# Mutating an antibody Fv against RNAP delta factor

The target is RNAP delta factor from a Syntrophomonadaceae bacterium.

Target sequence: MQMGKKSEADWAYTIIEEKNGPVFVRDLIDEIIKRMNKSNDPKTSASIYTRINIDNRLVHIGEGYWVLRDK

Starting Fv, numbered sequentially along each chain: VH: EVKLVESGGGLVQPGGSLKLSCAASGITFSSYWMSWVRQTPEKRLEWVAYISPDGSEKYYPDTVKGRFTISRDNAKNSLYLQMSSLRSEDTAMYYCARNSTKNRPGGFMDVWGAGTTVTVSS VL: DIQMTQSPSSLSASLGGKVTITCKASQDIVFALAWYQHKPGKGPRLLIQYAFSSGPDIPSRFTGSGSGRDYSFSISNLEPEDIAIYYCLQFLSSPTFGGGTQLEIK

Here is the predicted structure of the unmutated complex.
Amino acid sequence: MQMGKKSEADWAYTIIEEKNGPVFVRDLIDEIIKRMNKSNDPKTSASIYTRINIDNRLVHIGEGYWVLRDK
Amino acid sequence: EVKLVESGGGLVQPGGSLKLSCAASGITFSSYWMSWVRQTPEKRLEWVAYISPDGSEKYYPDTVKGRFTISRDNAKNSLYLQMSSLRSEDTAMYYCARNSTKNRPGGFMDVWGAGTTVTVSS
Amino acid sequence: DIQMTQSPSSLSASLGGKVTITCKASQDIVFALAWYQHKPGKGPRLLIQYAFSSGPDIPSRFTGSGSGRDYSFSISNLEPEDIAIYYCLQFLSSPTFGGGTQLEIK
Repeated sequence: MQMGKKSEADWAYTIIEEKNGPVFVRDLIDEIIKRMNKSNDPKTSASIYTRINIDNRLVHIGEGYWVLRDK
Repeated sequence: EVKLVESGGGLVQPGGSLKLSCAASGITFSSYWMSWVRQTPEKRLEWVAYISPDGSEKYYPDTVKGRFTISRDNAKNSLYLQMSSLRSEDTAMYYCARNSTKNRPGGFMDVWGAGTTVTVSS
Repeated sequence: DIQMTQSPSSLSASLGGKVTITCKASQDIVFALAWYQHKPGKGPRLLIQYAFSSGPDIPSRFTGSGSGRDYSFSISNLEPEDIAIYYCLQFLSSPTFGGGTQLEIK
């Protein structure tokens, strides 16, 4: 049995999908840390932000809010 | 090596127009958000415009909205800034810059040209 | 819009020393902060991204820190080539730069 392991960007996608609307990046990062049981420190948070920023499924619509590309 | 080269700066009277160009090489130009940023004589840096990879989204601060138009020609690896109704406060060194991400407006600029000078003077 | 207050506006330090520059945002910018070096006749050079991460080929003596509204940038083991103006940039929203810090080395 193989369980797919979600990346930070996979979790970002899931979290935004669950909210069904724009998510502020601080809330997004904090929820990713919680769901992945990561250390809650500035470097970890900044690293997650970098990974959100490069994922083509995620779109920044301004003022730090993120949505899914094509919903 | 990524390289951005601005041109088209010069001296212009208030109310005049000027078009800046930026030639890009060493990158997949059509994949990146691109920017214009200016440095005033007082050494302040100010964002002027962003444009999406396909050119369909354009963003400006209120200080230039309605007077400046950013555009791009991906076949020529070129970025443009059409400036009109120029004012003395538009006097600056104008930089072409590549944005760090492909999926968002704004972001930070990771590659910059050396700039081209625009002087608006009576 | 988000205001960035950068301090100090100028500073002077000795070769081999260390300096620290600060930027304070008018609201939480969530690590959306970059630091740039700017020398005459050249474009700005990215040093630090996402408050902590070095840009490409940037020496480790350039470091960033902070969170929330309060961010710092330090240069250790100062070299003559470090004479420049340094700027922070917030990129959480419509980007705004700090007012700059002119570094002199004596």

All structures and binding outcomes here are computed predictions, not measurements.

## Trial 1: light V30F and F52E

Carrying light V30F and F52E, the binder is predicted to bind far worse than the starting design, which remains the template, or best design so far. Light Val30 packs against target Phe24, Val25 and Arg26, and light Phe52 against target Pro42, Lys43 and Ala46. The variant has no reliable pose. A ring may crowd the first patch and a carboxylate may suit the second poorly, but their effects cannot be separated.

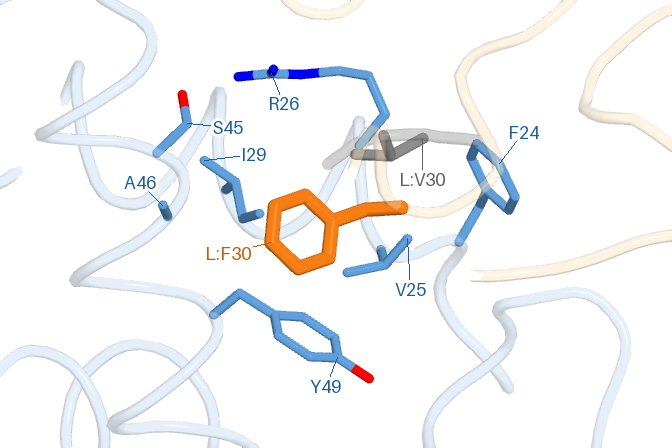
Light V30F near target Phe24, Val25 and Arg26, with the old side chain gray, the new one orange and target residues blue. The close-ups each come from a single predicted structure, whose polar contacts are dashed; the text follows the consensus of the predictions, so the two can differ.

## Trial 2: heavy T101Y

Heavy T101Y is flagged for a predicted loss of affinity, and the template stands. Heavy Thr101 rests against target Asn53. With tyrosine the complex cannot be placed confidently, perhaps because the rigid ring fits poorly there.

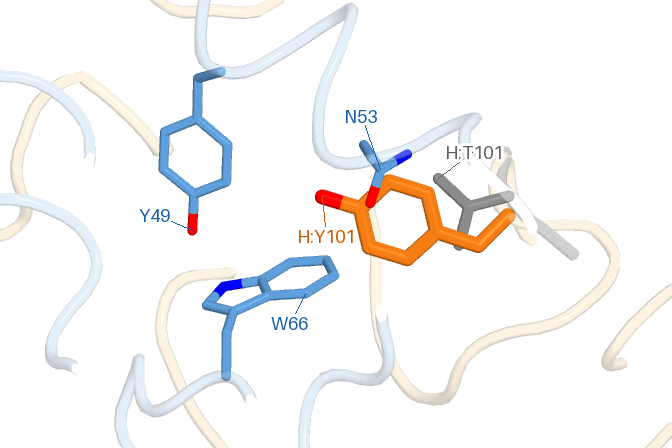
Heavy T101Y laid onto the template's pose, beside target Tyr49, Asn53 and Trp66.

## Trial 3: light V30G and F52M

The binder with light V30G and F52M falls far below the template in predicted binding and is set aside. No dependable pose emerges. Glycine removes the side chain that meets target Phe24, Val25 and Arg26, a plausible cost, although the methionine's share is unknown.

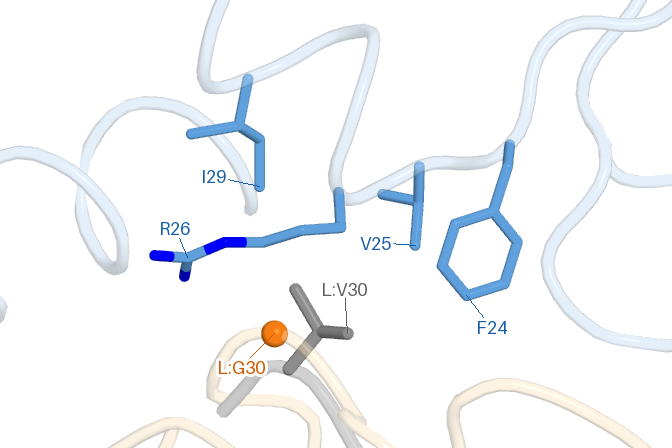
Light V30G beside target Phe24, Val25, Arg26 and Ile29.

## Trial 4: heavy P53S

For heavy P53S, the computed verdict is an improved binder, which becomes the template. Neither proline nor serine touches the target steadily, and heavy Asn103 loses a hydrogen bond to the backbone of target Leu58. The contacts do not explain the gain.

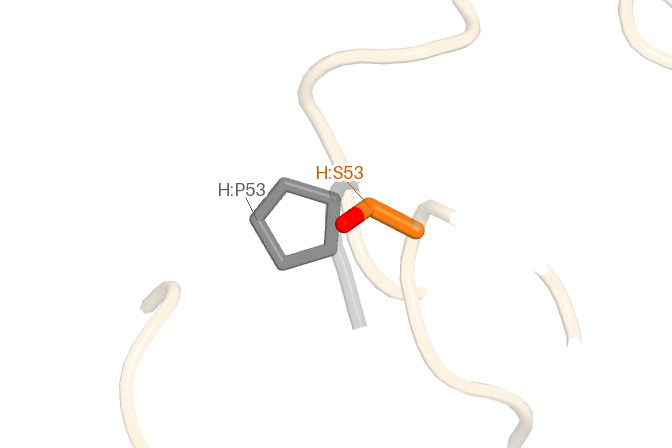
Heavy P53S, with no target residue near enough to draw.

## Trial 5: light D28G

Carrying light D28G, the binder is expected to bind far more weakly than the template, so aspartate stays. Light Asp28 forms a salt bridge with target Arg26, and without it the pose is uncertain. The charge pair probably matters, though glycine may also loosen CDR-L1.

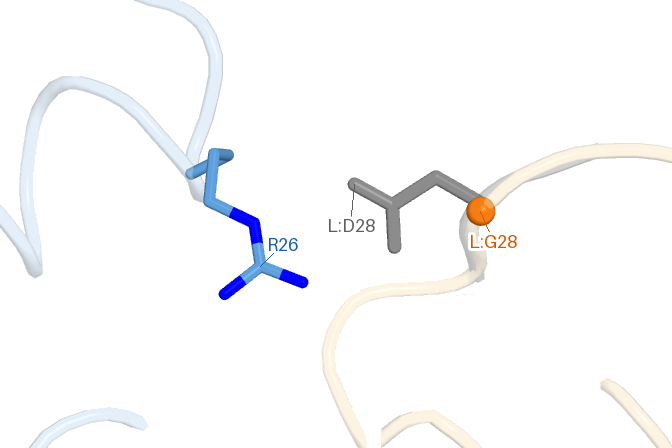
Light D28G laid onto the template's pose, beside target Arg26.

## Trial 6: heavy T101R and R104G, light F31G and S93G

Heavy T101R and R104G with light F31G and S93G register as roughly neutral for predicted affinity, and the template is kept. The glycines give up most or all of their predecessors' packing: heavy Arg104 against target His60, light Phe31 against target Pro42, Ser45 and Ala46, and light Ser93 against target Glu63.

Heavy Arg101, however, hydrogen-bonds to target Asn53 and His60, where threonine only grazes Asn53. Heavy Asn103 also gains bonds to the target backbone at Ile52, Asp55 and Leu58. Gains and losses may cancel.

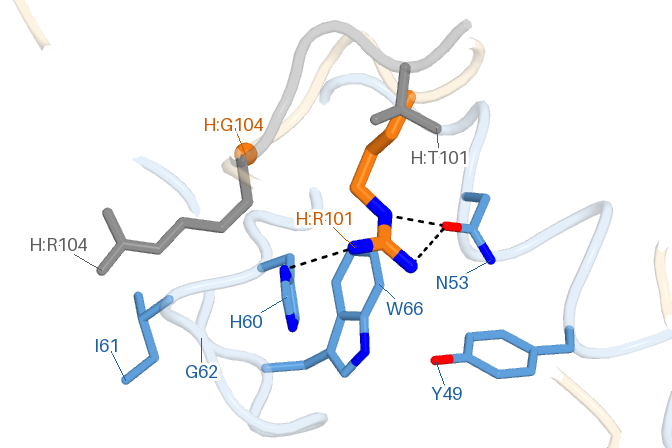
Heavy T101R and R104G near target Asn53, His60 and Trp66.

## Trial 7: heavy N103Q, light A32V, Y50Q and L92S

The binder with heavy N103Q and light A32V, Y50Q and L92S greatly underperforms the template in predicted binding and is dropped. In the template, light Tyr50 lies against target Tyr49, Thr50 and Asn53, hydrogen-bonding to the last. Heavy Asn103 bonds to that asparagine's backbone, light Leu92 meets target Gly64, and light Ala32 brushes target Tyr49. The variant lacks a trustworthy pose, and no single mutation can be blamed.

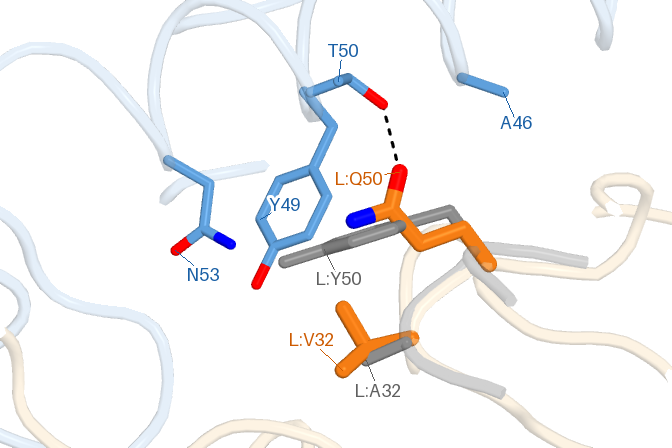
Light Y50Q and A32V beside target Ala46, Tyr49, Thr50 and Asn53.

## Trial 8: heavy N103Y, light P95S

For heavy N103Y with light P95S, the verdict is better predicted binding, and both enter the template. Heavy residue 103 trades a hydrogen bond to the backbone of target Asn53 for packing against target Val59. Light residue 95 makes no steady contact in either form.

Elsewhere, light Phe31 takes over from light Val30 against target Tyr49, light Ser93 gains a hydrogen bond to target Glu63, and light Tyr50 loses its bond to target Asn53. The benefit may lie in this wider adjustment, and neither mutation is isolated.

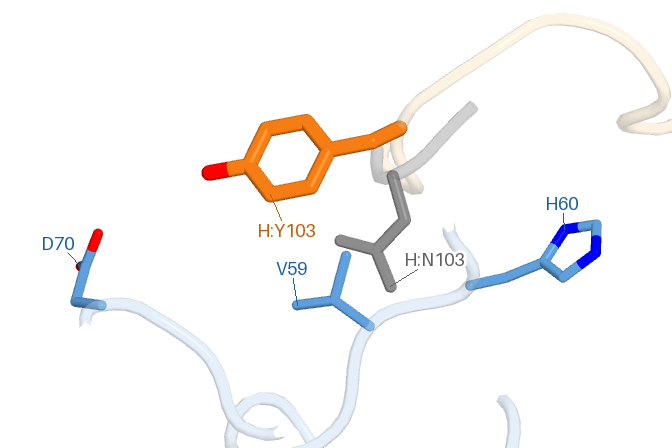
Heavy N103Y near target Val59, His60 and Asp70, with the old binder laid onto the new pose.

## Trial 9: heavy K102Y

Carrying heavy K102Y, the binder is modelled as far weaker than the template, which keeps its lysine. Heavy Lys102 has no stable target contact, yet its replacement leaves the pose unresolved. Lost contacts cannot explain this; the ring may disturb CDR-H3.

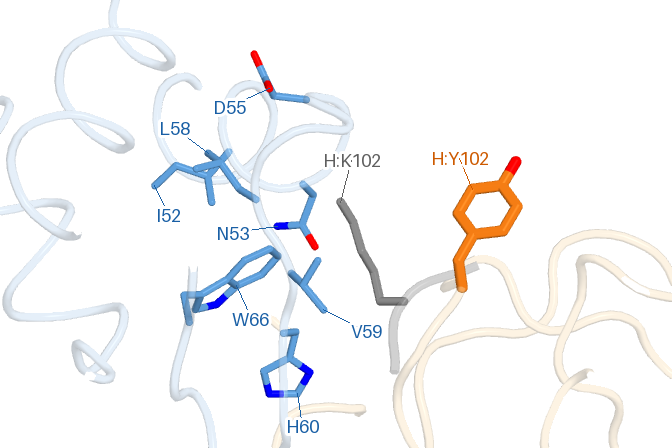
Heavy K102Y laid onto the template's pose, near target Asn53, Asp55, Leu58 and His60.

## Trial 10: heavy Y103S, light L92V

Heavy Y103S with light L92V is flagged for a large predicted affinity loss and is not retained. The binder adopts a different pose. Heavy residue 103 leaves target Val59 and only skims target Arg51, while light residue 92 moves from target Glu63 to Tyr49 and Asn53. One or both of the larger side chains may help set the template's orientation.

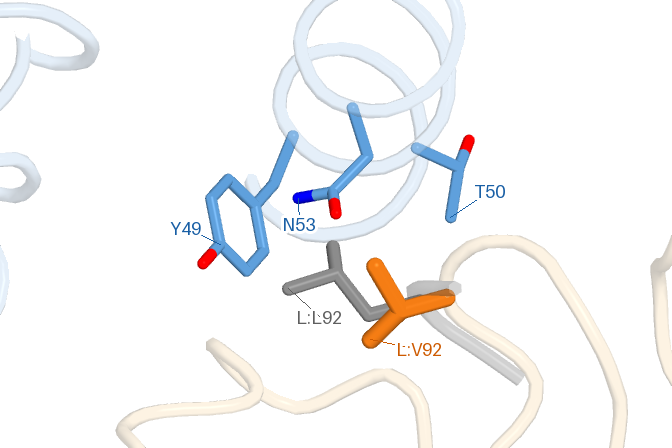
Light L92V beside target Tyr49, Thr50 and Asn53, with the old binder laid onto the new pose.

## Trial 11: heavy Y103S, light F31R

The binder with heavy Y103S and light F31R trails far behind the template in computed binding and is discarded. No convincing pose forms. Two rings are lost: heavy Tyr103 from target Val59, and light Phe31 from target Ile29, Pro42, Ser45, Ala46 and Tyr49. That largely nonpolar patch probably suits arginine poorly, but Y103S, shared with the previous trial, could account for much of the loss.

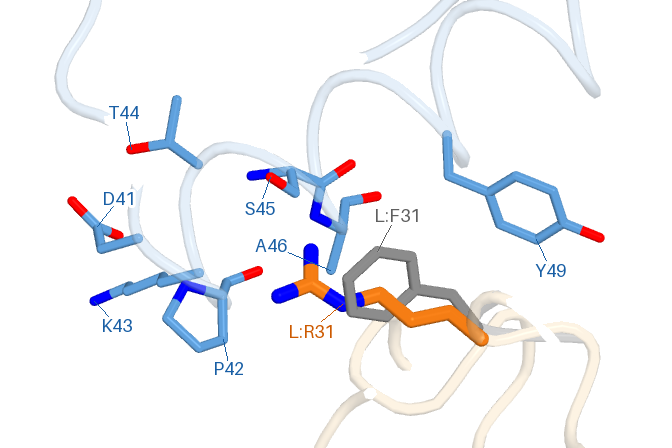
Light F31R laid onto the template's pose, near target Pro42, Ser45, Ala46 and Tyr49.

## Trial 12: heavy R104A, light L33M, F52M and S54L

For heavy R104A with light L33M, F52M and S54L, the predicted verdict is an improved binder, and all four join the template. Heavy Arg104 has no steady contact in the outgoing template, whereas Ala104 forms backbone-to-backbone hydrogen bonds with target His60 and Gly62. A small side chain may let the main chains approach.

Light Met52 covers target Pro42, Lys43 and Ala46 as phenylalanine does, and light residues 33 and 54 make no lasting contact before or after. The backbone pairing is an attractive explanation, but R104A is not tested alone.

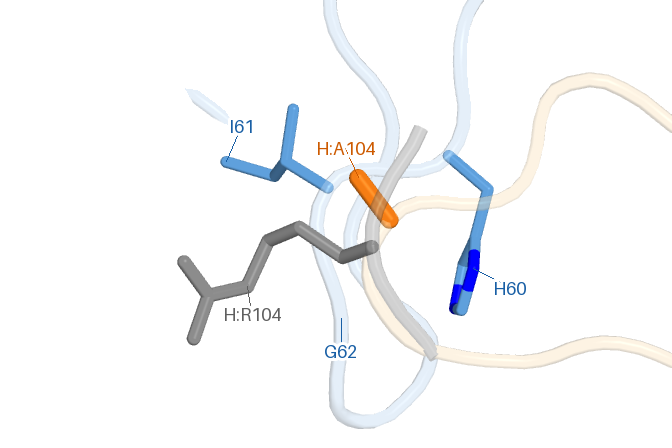
Heavy R104A beside target His60, Ile61 and Gly62.

## Trial 13: light A32S

Carrying light A32S, the binder underperforms the template in predicted binding, so alanine stays. Light Ala32 scarcely reaches target Tyr49, while serine hydrogen-bonds to it. The new bond may not repay the cost of stripping water from the hydroxyl.

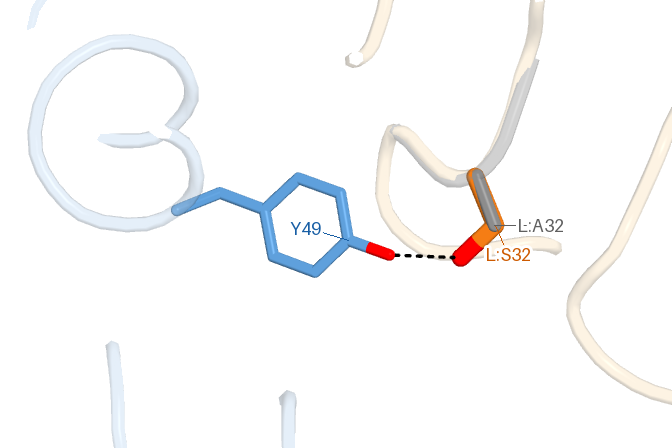
Light A32S beside target Tyr49.

## Trial 14: heavy Y103N, A104R and F108H, light M52F

Heavy Y103N, A104R and F108H with light M52F signal a large drop in predicted affinity, leaving the template unchanged. In this template, heavy Tyr103 hydrogen-bonds to target Tyr49 and Asn53 and packs against Asn53 and His60. Asparagine instead bonds to the target backbone at Asn53, Asp55 and Leu58. Heavy Arg104 exchanges the backbone pairing for a bond to target Asn53 and packing against His60 and Trp66.

Light residue 52 keeps its partners and heavy residue 108 still has no steady ones. Light Phe31, however, loses target Ile29 and Tyr49, and light Ser53 loses its hydrogen bond to target Thr50. The restored CDR-H3 contacts may come at the light chain's expense.

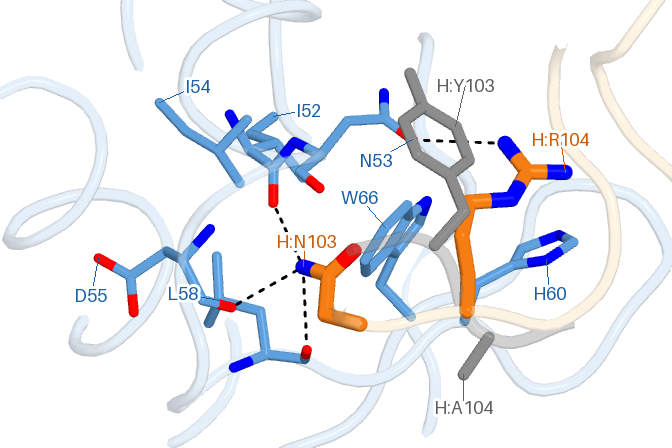
Heavy Y103N and A104R near target Asn53, Asp55, His60 and Trp66, with the old binder laid onto the new pose.

## Trial 15: heavy Y103F, light Y50F

The binder with heavy Y103F and light Y50F is predicted to bind far worse than the template and is not adopted. Each mutation removes only a hydroxyl. Light Phe50 still lies against target Tyr49, Thr50 and Asn53, but heavy Phe103 loses the bonds to target Tyr49 and Asn53 and settles against target Arg69. Light Phe31 and Ser53 suffer the same losses as in the previous trial. This points to the heavy Tyr103 hydroxyl as an anchor, without isolating it.

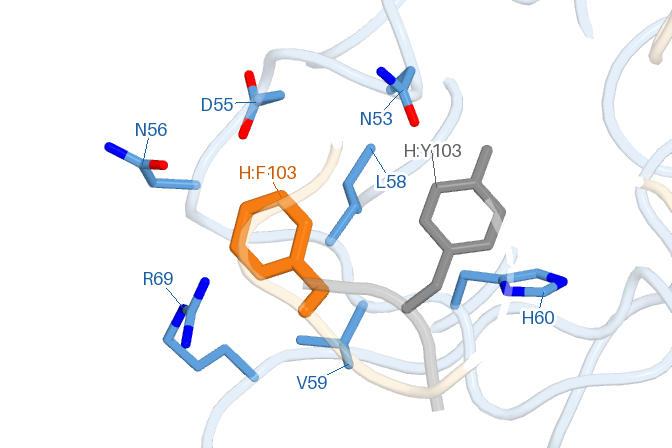
Heavy Y103F near target Asn53, His60 and Arg69.

## The best design and what the target favors

The design from trial 12 is the best overall, with far better predicted binding than the start. It carries heavy P53S, N103Y and R104A, and light L33M, F52M, S54L and P95S.

Final Fv: VH: EVKLVESGGGLVQPGGSLKLSCAASGITFSSYWMSWVRQTPEKRLEWVAYISSDGSEKYYPDTVKGRFTISRDNAKNSLYLQMSSLRSEDTAMYYCARNSTKYAPGGFMDVWGAGTTVTVSS VL: DIQMTQSPSSLSASLGGKVTITCKASQDIVFAMAWYQHKPGKGPRLLIQYAMSLGPDIPSRFTGSGSGRDYSFSISNLEPEDIAIYYCLQFLSSSTFGGGTQLEIK

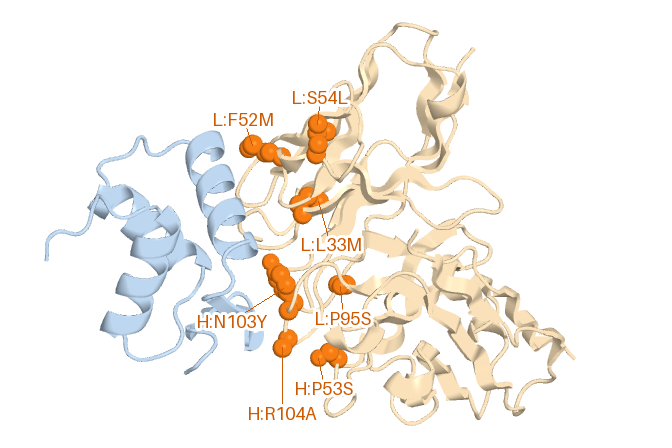
The final complex, with the target pale blue, the binder pale orange and side chains that differ from the start as orange spheres.

In the heavy chain, the predictions favor tyrosine at 103, bonding to target Tyr49 and Asn53, together with a small residue at 104 whose backbone pairs with target His60 and Gly62.

In the light chain, they favor an acidic residue at 28 opposite target Arg26, and a compact hydrophobe at 30 against target Phe24 and Val25. Aromatic rings at light 31 and 50 and a nonpolar side chain at 52 cover the target helix from Pro42 to Asn53. Light Ser53 and Ser93 add hydrogen bonds to target Thr50 and Glu63, respectively.

The predictions disfavor tyrosine at heavy 101 or 102, glycine at light 28 and serine at light 32. Combinations that replace heavy Tyr103 or light Val30 also fare badly. An added hydrogen bond does not by itself improve predicted binding, and the favored arrangement lets CDR-H3 and the light chain engage the target together.